# Substitutions in an antibody Fv against a DUF1653 domain-containing protein

The target, a DUF1653 domain-containing protein from Pseudomonadota: MLTNVKNQPPVEVKPGIYRHYKGSDYEVLRLARHSETEEWLVIYRQCYGDGSCWARPLEMFTEQVEVNGEPVPRFEWQGERPEKGLD

The starting Fv, with heavy chain (HC) and light chain (LC) each numbered sequentially: VH: QVQLVQSGAEVKKPGASVKVSCKASGYTLTNSQINWVRQATGQGLEWMGWMLFSNGNTGYAQKFQGRVTMTRNTSISTAYMELSSLRSEDTAVYYCARIKLEYGVITNFAMDVWGQGTTVTVSS VL: QSVLTQPPSVSAAPGQKVTISCSGSSSNSRIKNVYWYQQLPGTAPKLLIYSNSYRPSGIPDRFSGSKSGTSATLGITGLQTGDEADYYCGTPKFGKDFYVVFGGGTKLTVL

Co-folded model of the target and the binder:
């Protein structure tokens, strides 16, 4: 039997607005599994431009990156989506 | 001041089960992933599994799958690890340790608070 | 199946410097974020370094961490007899499941 018998992610990533360390905002919509690798992916979209939708591995979404010698979150929680349709 | 306080030492016979408790004081466990790590005398650290305290979801190391159960009681901020079908090689100190979540997100995976350890001795 | 390799032991005299390495067992494994734990005799492990190079409050700056793409290093300068302990590296792994890999540990002896 595998270690995680529940089909739920091993960490939570709350849906809402996140600021990428380069300054742009993104809305996390949900988590999904990659159909081939079974890795967890964060599904998110741009809060700017054309609102393009992206997928990123959960590990990469939740890790810190180094900016000018300092660890900062790759994506920093900003808050819940204020209201539907603001985008 | 955040602490994890574990239950006391246990002496068990082969084939029995043990349930170790891990109680938080100084904070609530709702934003924590509780990990269990054991250490036999003179040996290294062995990761056993995780439990996400908010919803009780777990993941166990393959070696312990089928023998370990991790649970919680949210009203008293307590996590539990139960190991069944004990053998002499299960003799070890068992630790709980937390990984902190902030706003539902882990920003680092440090086990930044450890319990004092619970010695479990399995002897025939 | 991932394993983190540490030297079993290191030693040096008081006041000197040591380094403790931590490397992946697979040639294709990268260590992305490493955590170091100190275990003094008879005590629980204690977080020493997080996210490769950062010290929690209360950890003196003579403890340092660094990482290259295939390994991580704990540095200890100004060795004191109280530094005699076991030191473990650990790294979280993601994929379809979350788990933690610890190194085998390094016993530091201060001569």
């Amino acid at each position: 039997m595998l270690t995680n018998v529940k089909n739920q992610p091993p960490v939570e990533v709350k849906p809402g607005i996140y600021r990428h360390y380069k300054g742009s905002d993104y809305e996390v919509l949900r988590l999904a599994r990659h159909s081939e690798t079974e890795e967890w992916l964060v599904i998110y979209r741009q809060c700017y431009g054309d609102g393009s939708c992206w997928a990123r591995p959960l590990e990469m979404f939740t890790e810190q990156v180094e900016v000018n010698g300092e660890p900062v979150p790759r994506f920093e929680w900003q808050g819940e989506r204020p209201e539907k349709g603001l985008d | 001041q955040v602490q994890l306080v574990q239950s006391g030492a246990e002496v068990k016979k082969p084939g029995a089960s043990v349930k170790v408790s891990c109680k938080a004081s100084g904070y609530t466990l709702t934003n924590s992933q509780i990990n269990w790590v054991r250490q036999a005398t003179g040996q290294g650290l062995e990761w056993m599994g995780w439990m996400l305290f908010s919803n009780g979801n777990t993941g166990y190391a393959q070696k312990f799958q089928g023998r370990v159960t991790m649970t919680r009681n949210t009203s008293i901020s307590t996590a539990y690890m139960e190991l069944s079908s004990l053998r002499s090689e299960d003799t070890a100190v068992y630790y709980c340790a937390r990984i902190k979540l902030e706003y539902g997100v882990i920003t680092n995976f440090a086990m930044d608070v450890w319990g004092q350890g619970t010695t479990v001795t399995v002897s025939s | 199946q991932s394993v983190l390799t540490q030297p079993p032991s290191v030693s040096a005299a008081p006041g000197q410097k040591v380094t403790i390495s931590c490397s992946g067992s697979s040639s294709n494994s990268r260590i992305k974020n490493v955590y170091w734990y100190q275990q003094l005799p008879g005590t629980a492990p204690k977080l020493l370094i997080y996210s490769n190079s950062y010290r929690p409050s209360g950890i003196p700056d003579r403890f340092s961490g660094s990482k290259s793409g295939t390994s991580a290093t704990l540095g200890i300068t100004g060795l004191q007899t109280g530094d005699e302990a076991d030191y473990y590296c650990g790294t979280p792994k993601f994929g379809k499941d979350f788990y933690v890999v610890f190194g085998g540990g390094t016993k530091l002896t201060v001569l």

All structures and binding outcomes here are a model's predictions, not measurements.

## Step 1: LC G to K at position 95, K to H at 96, D to N at 97

With LC K95, H96 and N97, the design ranks far lower than its parent, the starting Fv. In the parent's CDR-L3, LC K96 forms a salt bridge with target E38, LC G95 grazes target E39 and W40, and LC D97 has no steady partner. The variant cannot be placed reliably. A mostly neutral histidine would weaken the charge pair, but replacing glycine could also distort the loop. The parent stays.

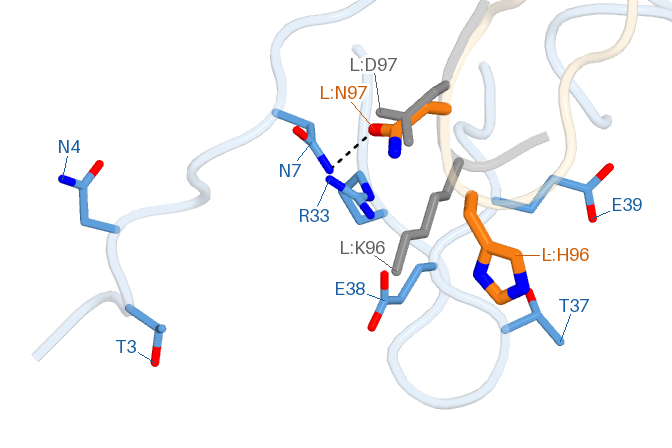
LC K to H at position 96 and D to N at 97 near target N7, R33 and E38, with old side chains gray, new ones orange and target residues blue. Dashes in these pictures mark polar contacts in a single prediction; the text follows the consensus of the predictions, so the two can differ.

## Step 2: HC G to N at position 59, T to S at 107; LC S to H at 51

By the model, these three substitutions make binding far less likely. LC S51 in CDR-L2 originally hydrogen-bonds to target Q64, while HC G59 brushes target N4 and HC T107 brushes target T62 and Q64. No dependable pose emerges afterward. Crowding at the two enlarged positions is one possible cause.

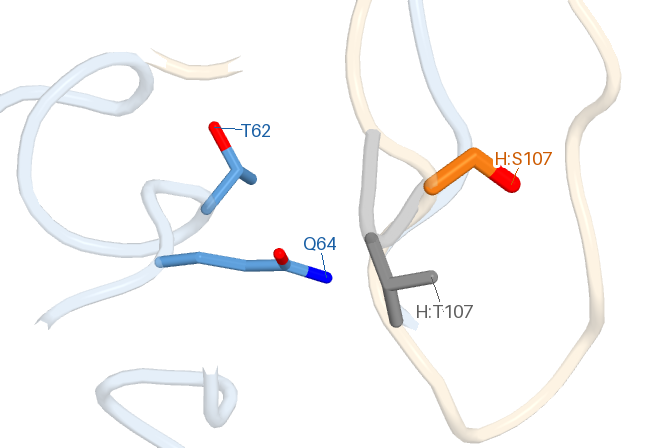
HC T to S at position 107 beside target T62 and Q64.

## Step 3: HC I to L at position 106, T to D at 107; LC Y to N at 54

This combination ranks lower, so the parent is kept. There, LC Y54 rests against target P71, and HC I106 and T107 in CDR-H3 lightly touch target T62. The variant's placement is uncertain. Losing an aromatic ring against proline may cost packing, and aspartate may be awkward to bury.

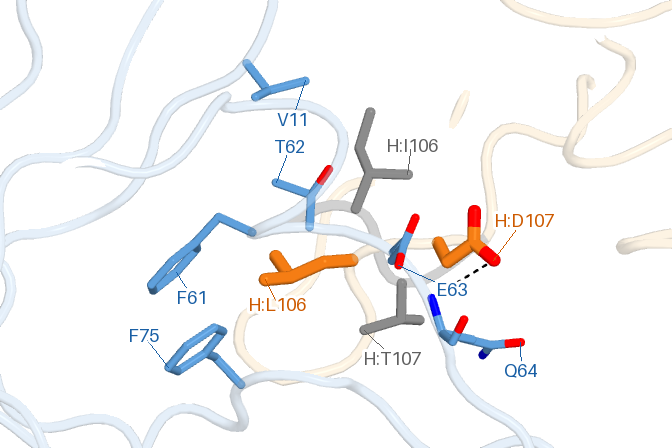
HC I to L at position 106 and T to D at 107, with target V11, T62 and Q64.

## Step 4: LC P to A at position 92, G to D at 95

The ranking is essentially unchanged with LC A92 and D95, and neither is kept. Before and after, LC position 92 skims target E59 and LC position 95 skims target E39 and W40. Elsewhere, HC N55 gains a hydrogen bond to target E12 and HC I106 settles against target T62, while LC K96 loses its salt bridge. That bridge is apparently either dispensable or offset by the gains.

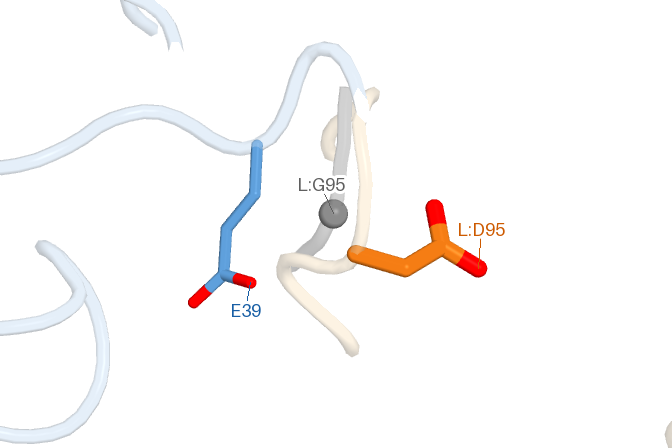
LC G to D at position 95 next to target E39.

## Step 5: HC V to Y at position 105; LC N to K at 33, Y to R at 99

The design with HC Y105, LC K33 and LC R99 ranks far higher and becomes the parent. HC V105 in CDR-H3 has no stable contact, but in the shifted pose the tyrosine nestles among target V11, V13, Y18, F61, T62, F75 and W77. It also hydrogen-bonds to the backbone of target F75 and W77. Tyrosine suits such a pocket because its ring covers nonpolar surface while its hydroxyl can satisfy backbone polar groups.

LC K33, like the asparagine before it, only grazes the target, and LC position 99 makes no steady contact either way. The contacts point to the tyrosine, although this step does not isolate it.

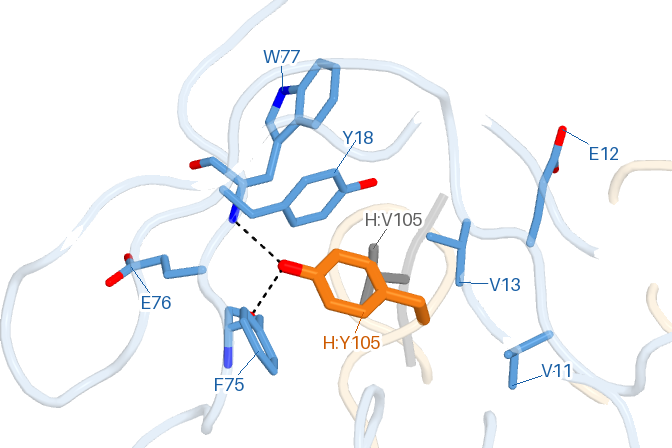
HC V to Y at position 105 among target V11, V13, Y18, F75 and W77.

## Step 6: HC Y to V at position 105; LC K to E at 33

Pairing HC V105 with LC E33 drops the design far below the new parent. Valine lies against target P73 and E76, giving up the pocket and both backbone hydrogen bonds. LC E33 loses the light touch on target E63 and Q64, perhaps through charge repulsion. New contacts between HC Y103 and target K14 do not make up the difference.

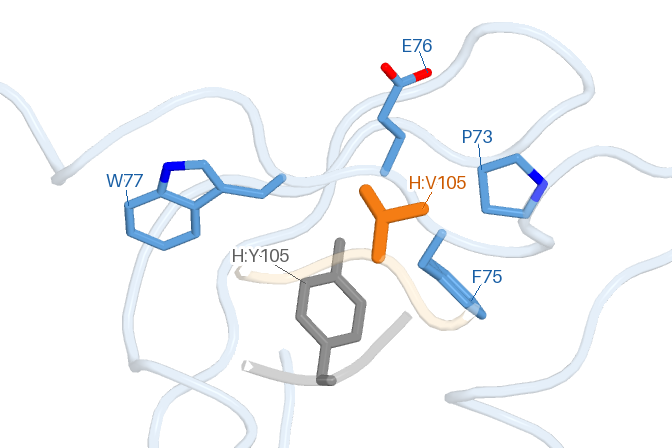
HC Y to V at position 105 near target P73, F75, E76 and W77, with the old binder overlaid on the new pose.

## Step 7: HC Y to N at position 103; LC F to W at 94

The model rates this pair less likely to bind. LC W94 extends the phenylalanine's contact with target E59 to target P10 and L58. However, HC N103 hardly reaches target W77, where the tyrosine packs, and HC Y105 loses its packing against target F75 and W77 and one hydrogen bond. The ring of HC Y103 may help seat its neighbor.

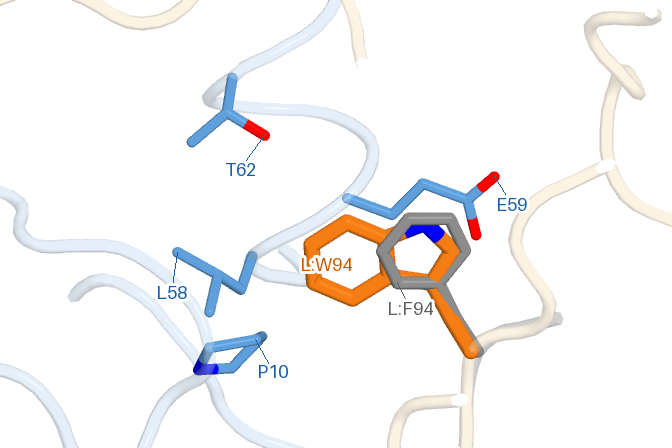
LC F to W at position 94 with target P10, L58, E59 and T62.

## Step 8: HC N to I at position 57, G to N at 104; LC D to L at 97

Together these substitutions rank far lower. In the parent, HC N57 hydrogen-bonds to target Q8, HC G104 pairs backbone to backbone with target E12, and LC D97 brushes target N7. The variant has no trustworthy pose. Isoleucine cannot make a side-chain hydrogen bond, and glycine may permit a CDR-H3 shape that asparagine disturbs.

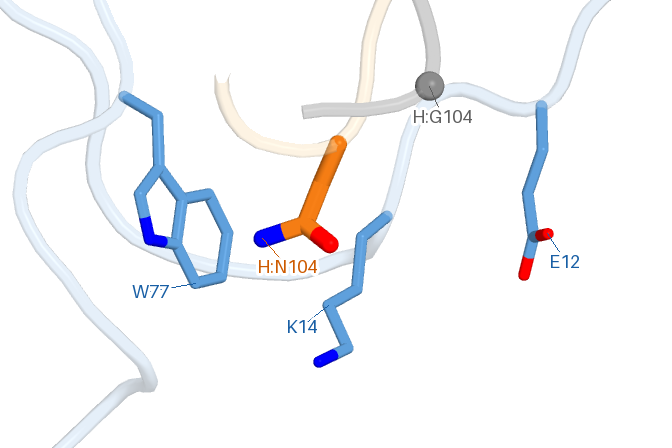
HC G to N at position 104 near target E12, K14 and W77.

## Step 9: HC Y to R at position 103, Y to V at 105; LC K to S at 33

Binding is predicted to be far less likely with this trio. HC R103 trades packing against target W77 for a salt bridge with target E76. HC V105 only skims target Y18 and F75, and LC S33 has no lasting contact. A new charge pair seems a poor exchange for a filled pocket.

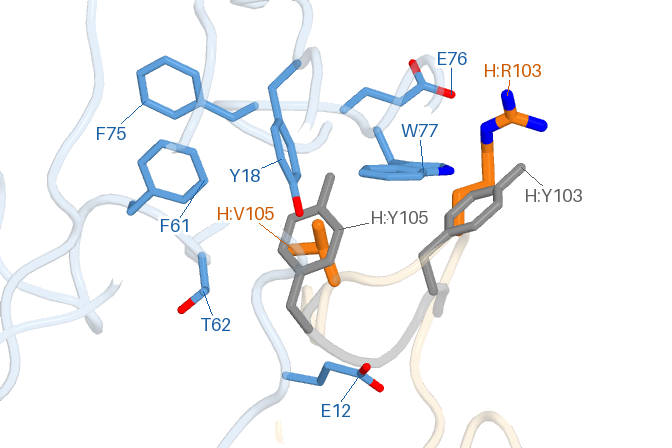
HC Y to V at position 105 and Y to R at 103, with target Y18, F75, E76 and W77.

## Step 10: HC Y to F at position 103, T to L at 107

With HC F103 and L107, the design ranks lower. The leucine packs against target P73, replacing threonine's glancing contacts around target T62. The phenylalanine keeps only a faint touch on target W77, and HC Y105 loses its packing against target F75. As in step 7, a loosened pocket may be responsible, so a ring alone may not suffice at HC position 103.

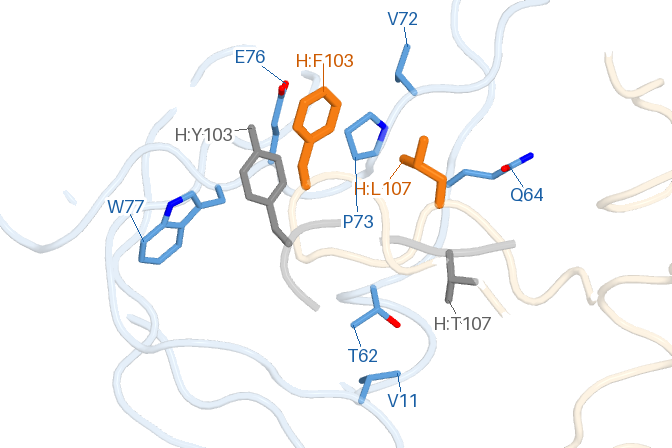
HC T to L at position 107 and Y to F at 103, with target T62, P73 and W77.

## Step 11: HC W to Y at position 50; LC S to K at 53

HC Y50 and LC K53 rank higher together, and both carry forward into the new parent. In CDR-H2, tryptophan lies across target Q8, P9 and P10. Tyrosine keeps both proline contacts and adds a hydrogen bond to the backbone of target Q8. Nearby, HC T58 gains a backbone hydrogen bond with target Q8, and HC Y60 and Q65 bond to target N7, although HC N57 loses its own hydrogen bond.

In CDR-L2, LC K53 forms a salt bridge with target E66, where the shorter serine has no steady partner. Either site, or both, could explain the gain.

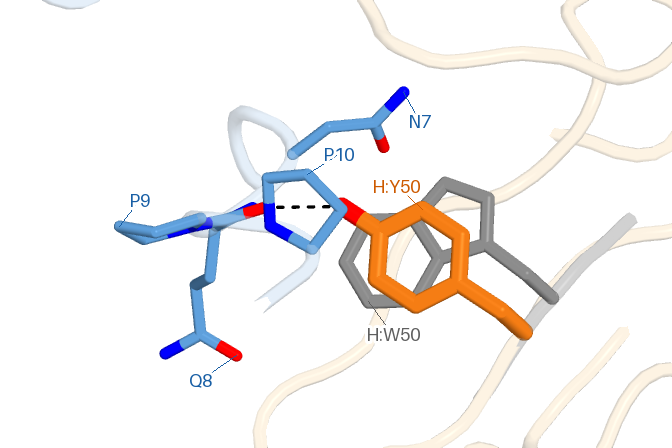
HC W to Y at position 50 along target N7, Q8, P9 and P10.

## Step 12: HC S to D at position 54; LC K to G at 96

This pair ranks far below the updated parent. There, HC S54 hydrogen-bonds to target E12, and LC K96 bridges to target E38 while its backbone bonds to target R33. The model finds no convincing pose for the variant. Plausibly, aspartate repels target E12, while glycine removes the lysine's packing and charge and loosens CDR-L3.

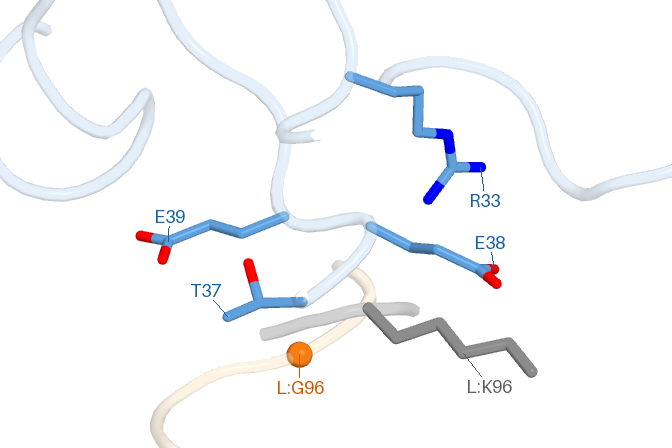
LC K to G at position 96 near target R33 and E38, with the variant overlaid on the parent's pose.

## Step 13: HC Q to M at position 33, Y to R at 50; LC Y to H at 54

The triple variant is far less likely to bind, by the model. HC M33 in CDR-H1 touches target P10 but cannot reproduce glutamine's hydrogen bond to its backbone. HC R50 keeps the bond to target Q8 but loses target P9, and LC H54 gives up tyrosine's hydrogen bond to target E66. The disturbance appears to spread, since HC G104 loses its bond with target E12 and HC Y105 its packing against target V11 and V13.

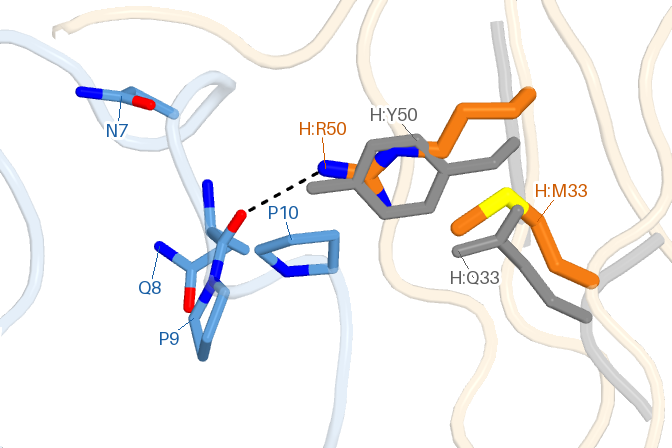
HC Y to R at position 50 and Q to M at 33, beside target N7 through P10.

## Step 14: HC Y to W at position 50, Y to V at 105; LC K to N at 33

Restoring these three starting residues sends the ranking far lower. The pose shifts, and HC V105 only brushes the pocket's edge. HC W50 still covers target Q8 through P10, but the hydrogen bonds from HC Y50, T58 and Y60 are lost. LC N33 grazes target E59 instead of Q64. LC K53 and R99 remain, so they evidently cannot sustain the parent's rank by themselves.

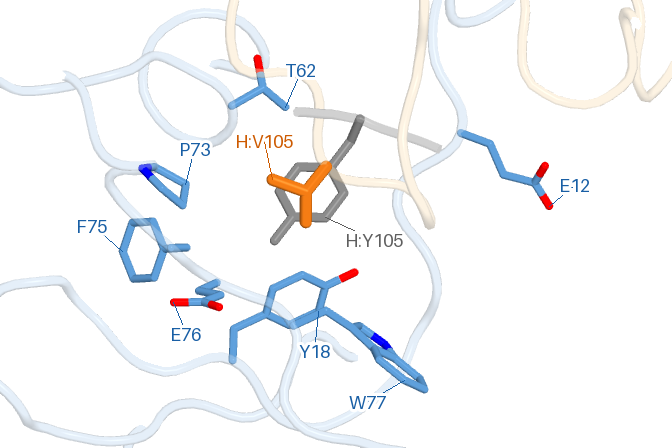
HC Y to V at position 105 with target Y18, P73, F75 and W77.

## Step 15: HC Y to Q at position 50; LC K to D at 96

With HC Q50 and LC D96, the model finds binding far less likely. It cannot settle on a pose, so the explanation rests on the parent. Glutamine lacks the ring that covers target P9 and P10, and aspartate would put a negative charge where lysine pairs with target E38.

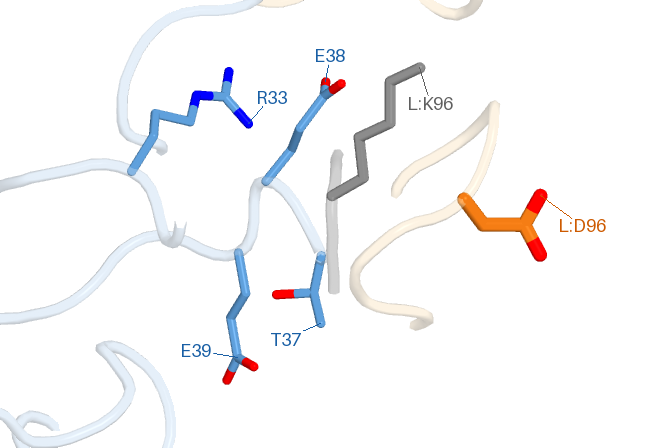
LC K to D at position 96 near target R33, E38 and E39, with the variant overlaid on the parent's pose.

## Step 16: HC Y to K at position 50, G to S at 59

The variant carrying HC K50 and S59 ranks far lower, and the parent stays. Its new contacts cannot be assigned reliably. Flexible lysine is probably a poor replacement for a ring against the target's prolines, and serine may crowd the spot where HC G59 brushes target N7.

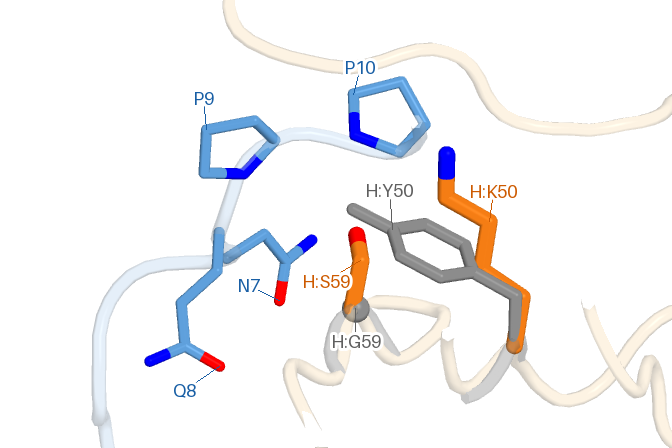
HC Y to K at position 50 and G to S at 59 near target N7 through P10, with the variant overlaid on the parent's pose.

## What this target wants from a binder

The best design comes from step 11: VH: QVQLVQSGAEVKKPGASVKVSCKASGYTLTNSQINWVRQATGQGLEWMGYMLFSNGNTGYAQKFQGRVTMTRNTSISTAYMELSSLRSEDTAVYYCARIKLEYGYITNFAMDVWGQGTTVTVSS VL: QSVLTQPPSVSAAPGQKVTISCSGSSSNSRIKKVYWYQQLPGTAPKLLIYSNKYRPSGIPDRFSGSKSGTSATLGITGLQTGDEADYYCGTPKFGKDFRVVFGGGTKLTVL

It carries HC Y50 and Y105 with LC K33, K53 and R99. It ranks far higher than the start, and its predicted interface is moderately confident.

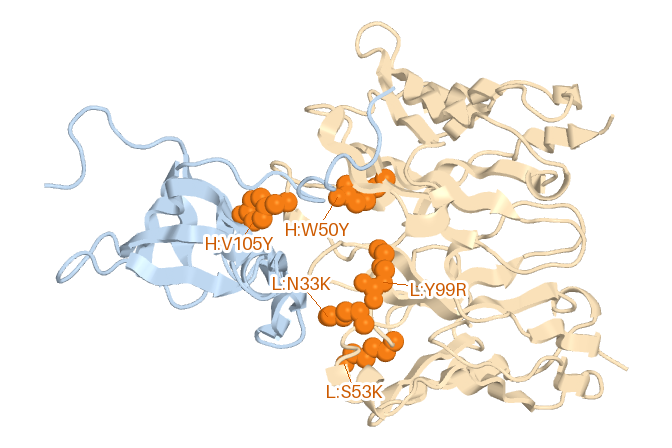
The final complex, with the target pale blue, the binder pale orange and side chains that differ from the start as orange spheres.

The predictions most clearly favor tyrosine at HC position 105, filling the pocket around target V11, Y18, F75 and W77, with HC Y103 and G104 alongside. Every return to valine ranks far lower, although LC position 33 always changes too.

Along target N7 through E12, they favor rings against the prolines (HC Y50 and LC F98) and neutral hydrogen-bonding side chains (HC Q33 and S54). They also favor lysines facing the target's glutamates: LC K32, K53 and K96 pair with target E63, E66 and E38, respectively.

Designs rank lower when they lose the ring at HC position 50, replace either of those CDR-H3 tyrosines, enlarge HC G59 or G104, or place acids opposite target E12 or E38. Every step combines substitutions, so these preferences at single positions remain inferences.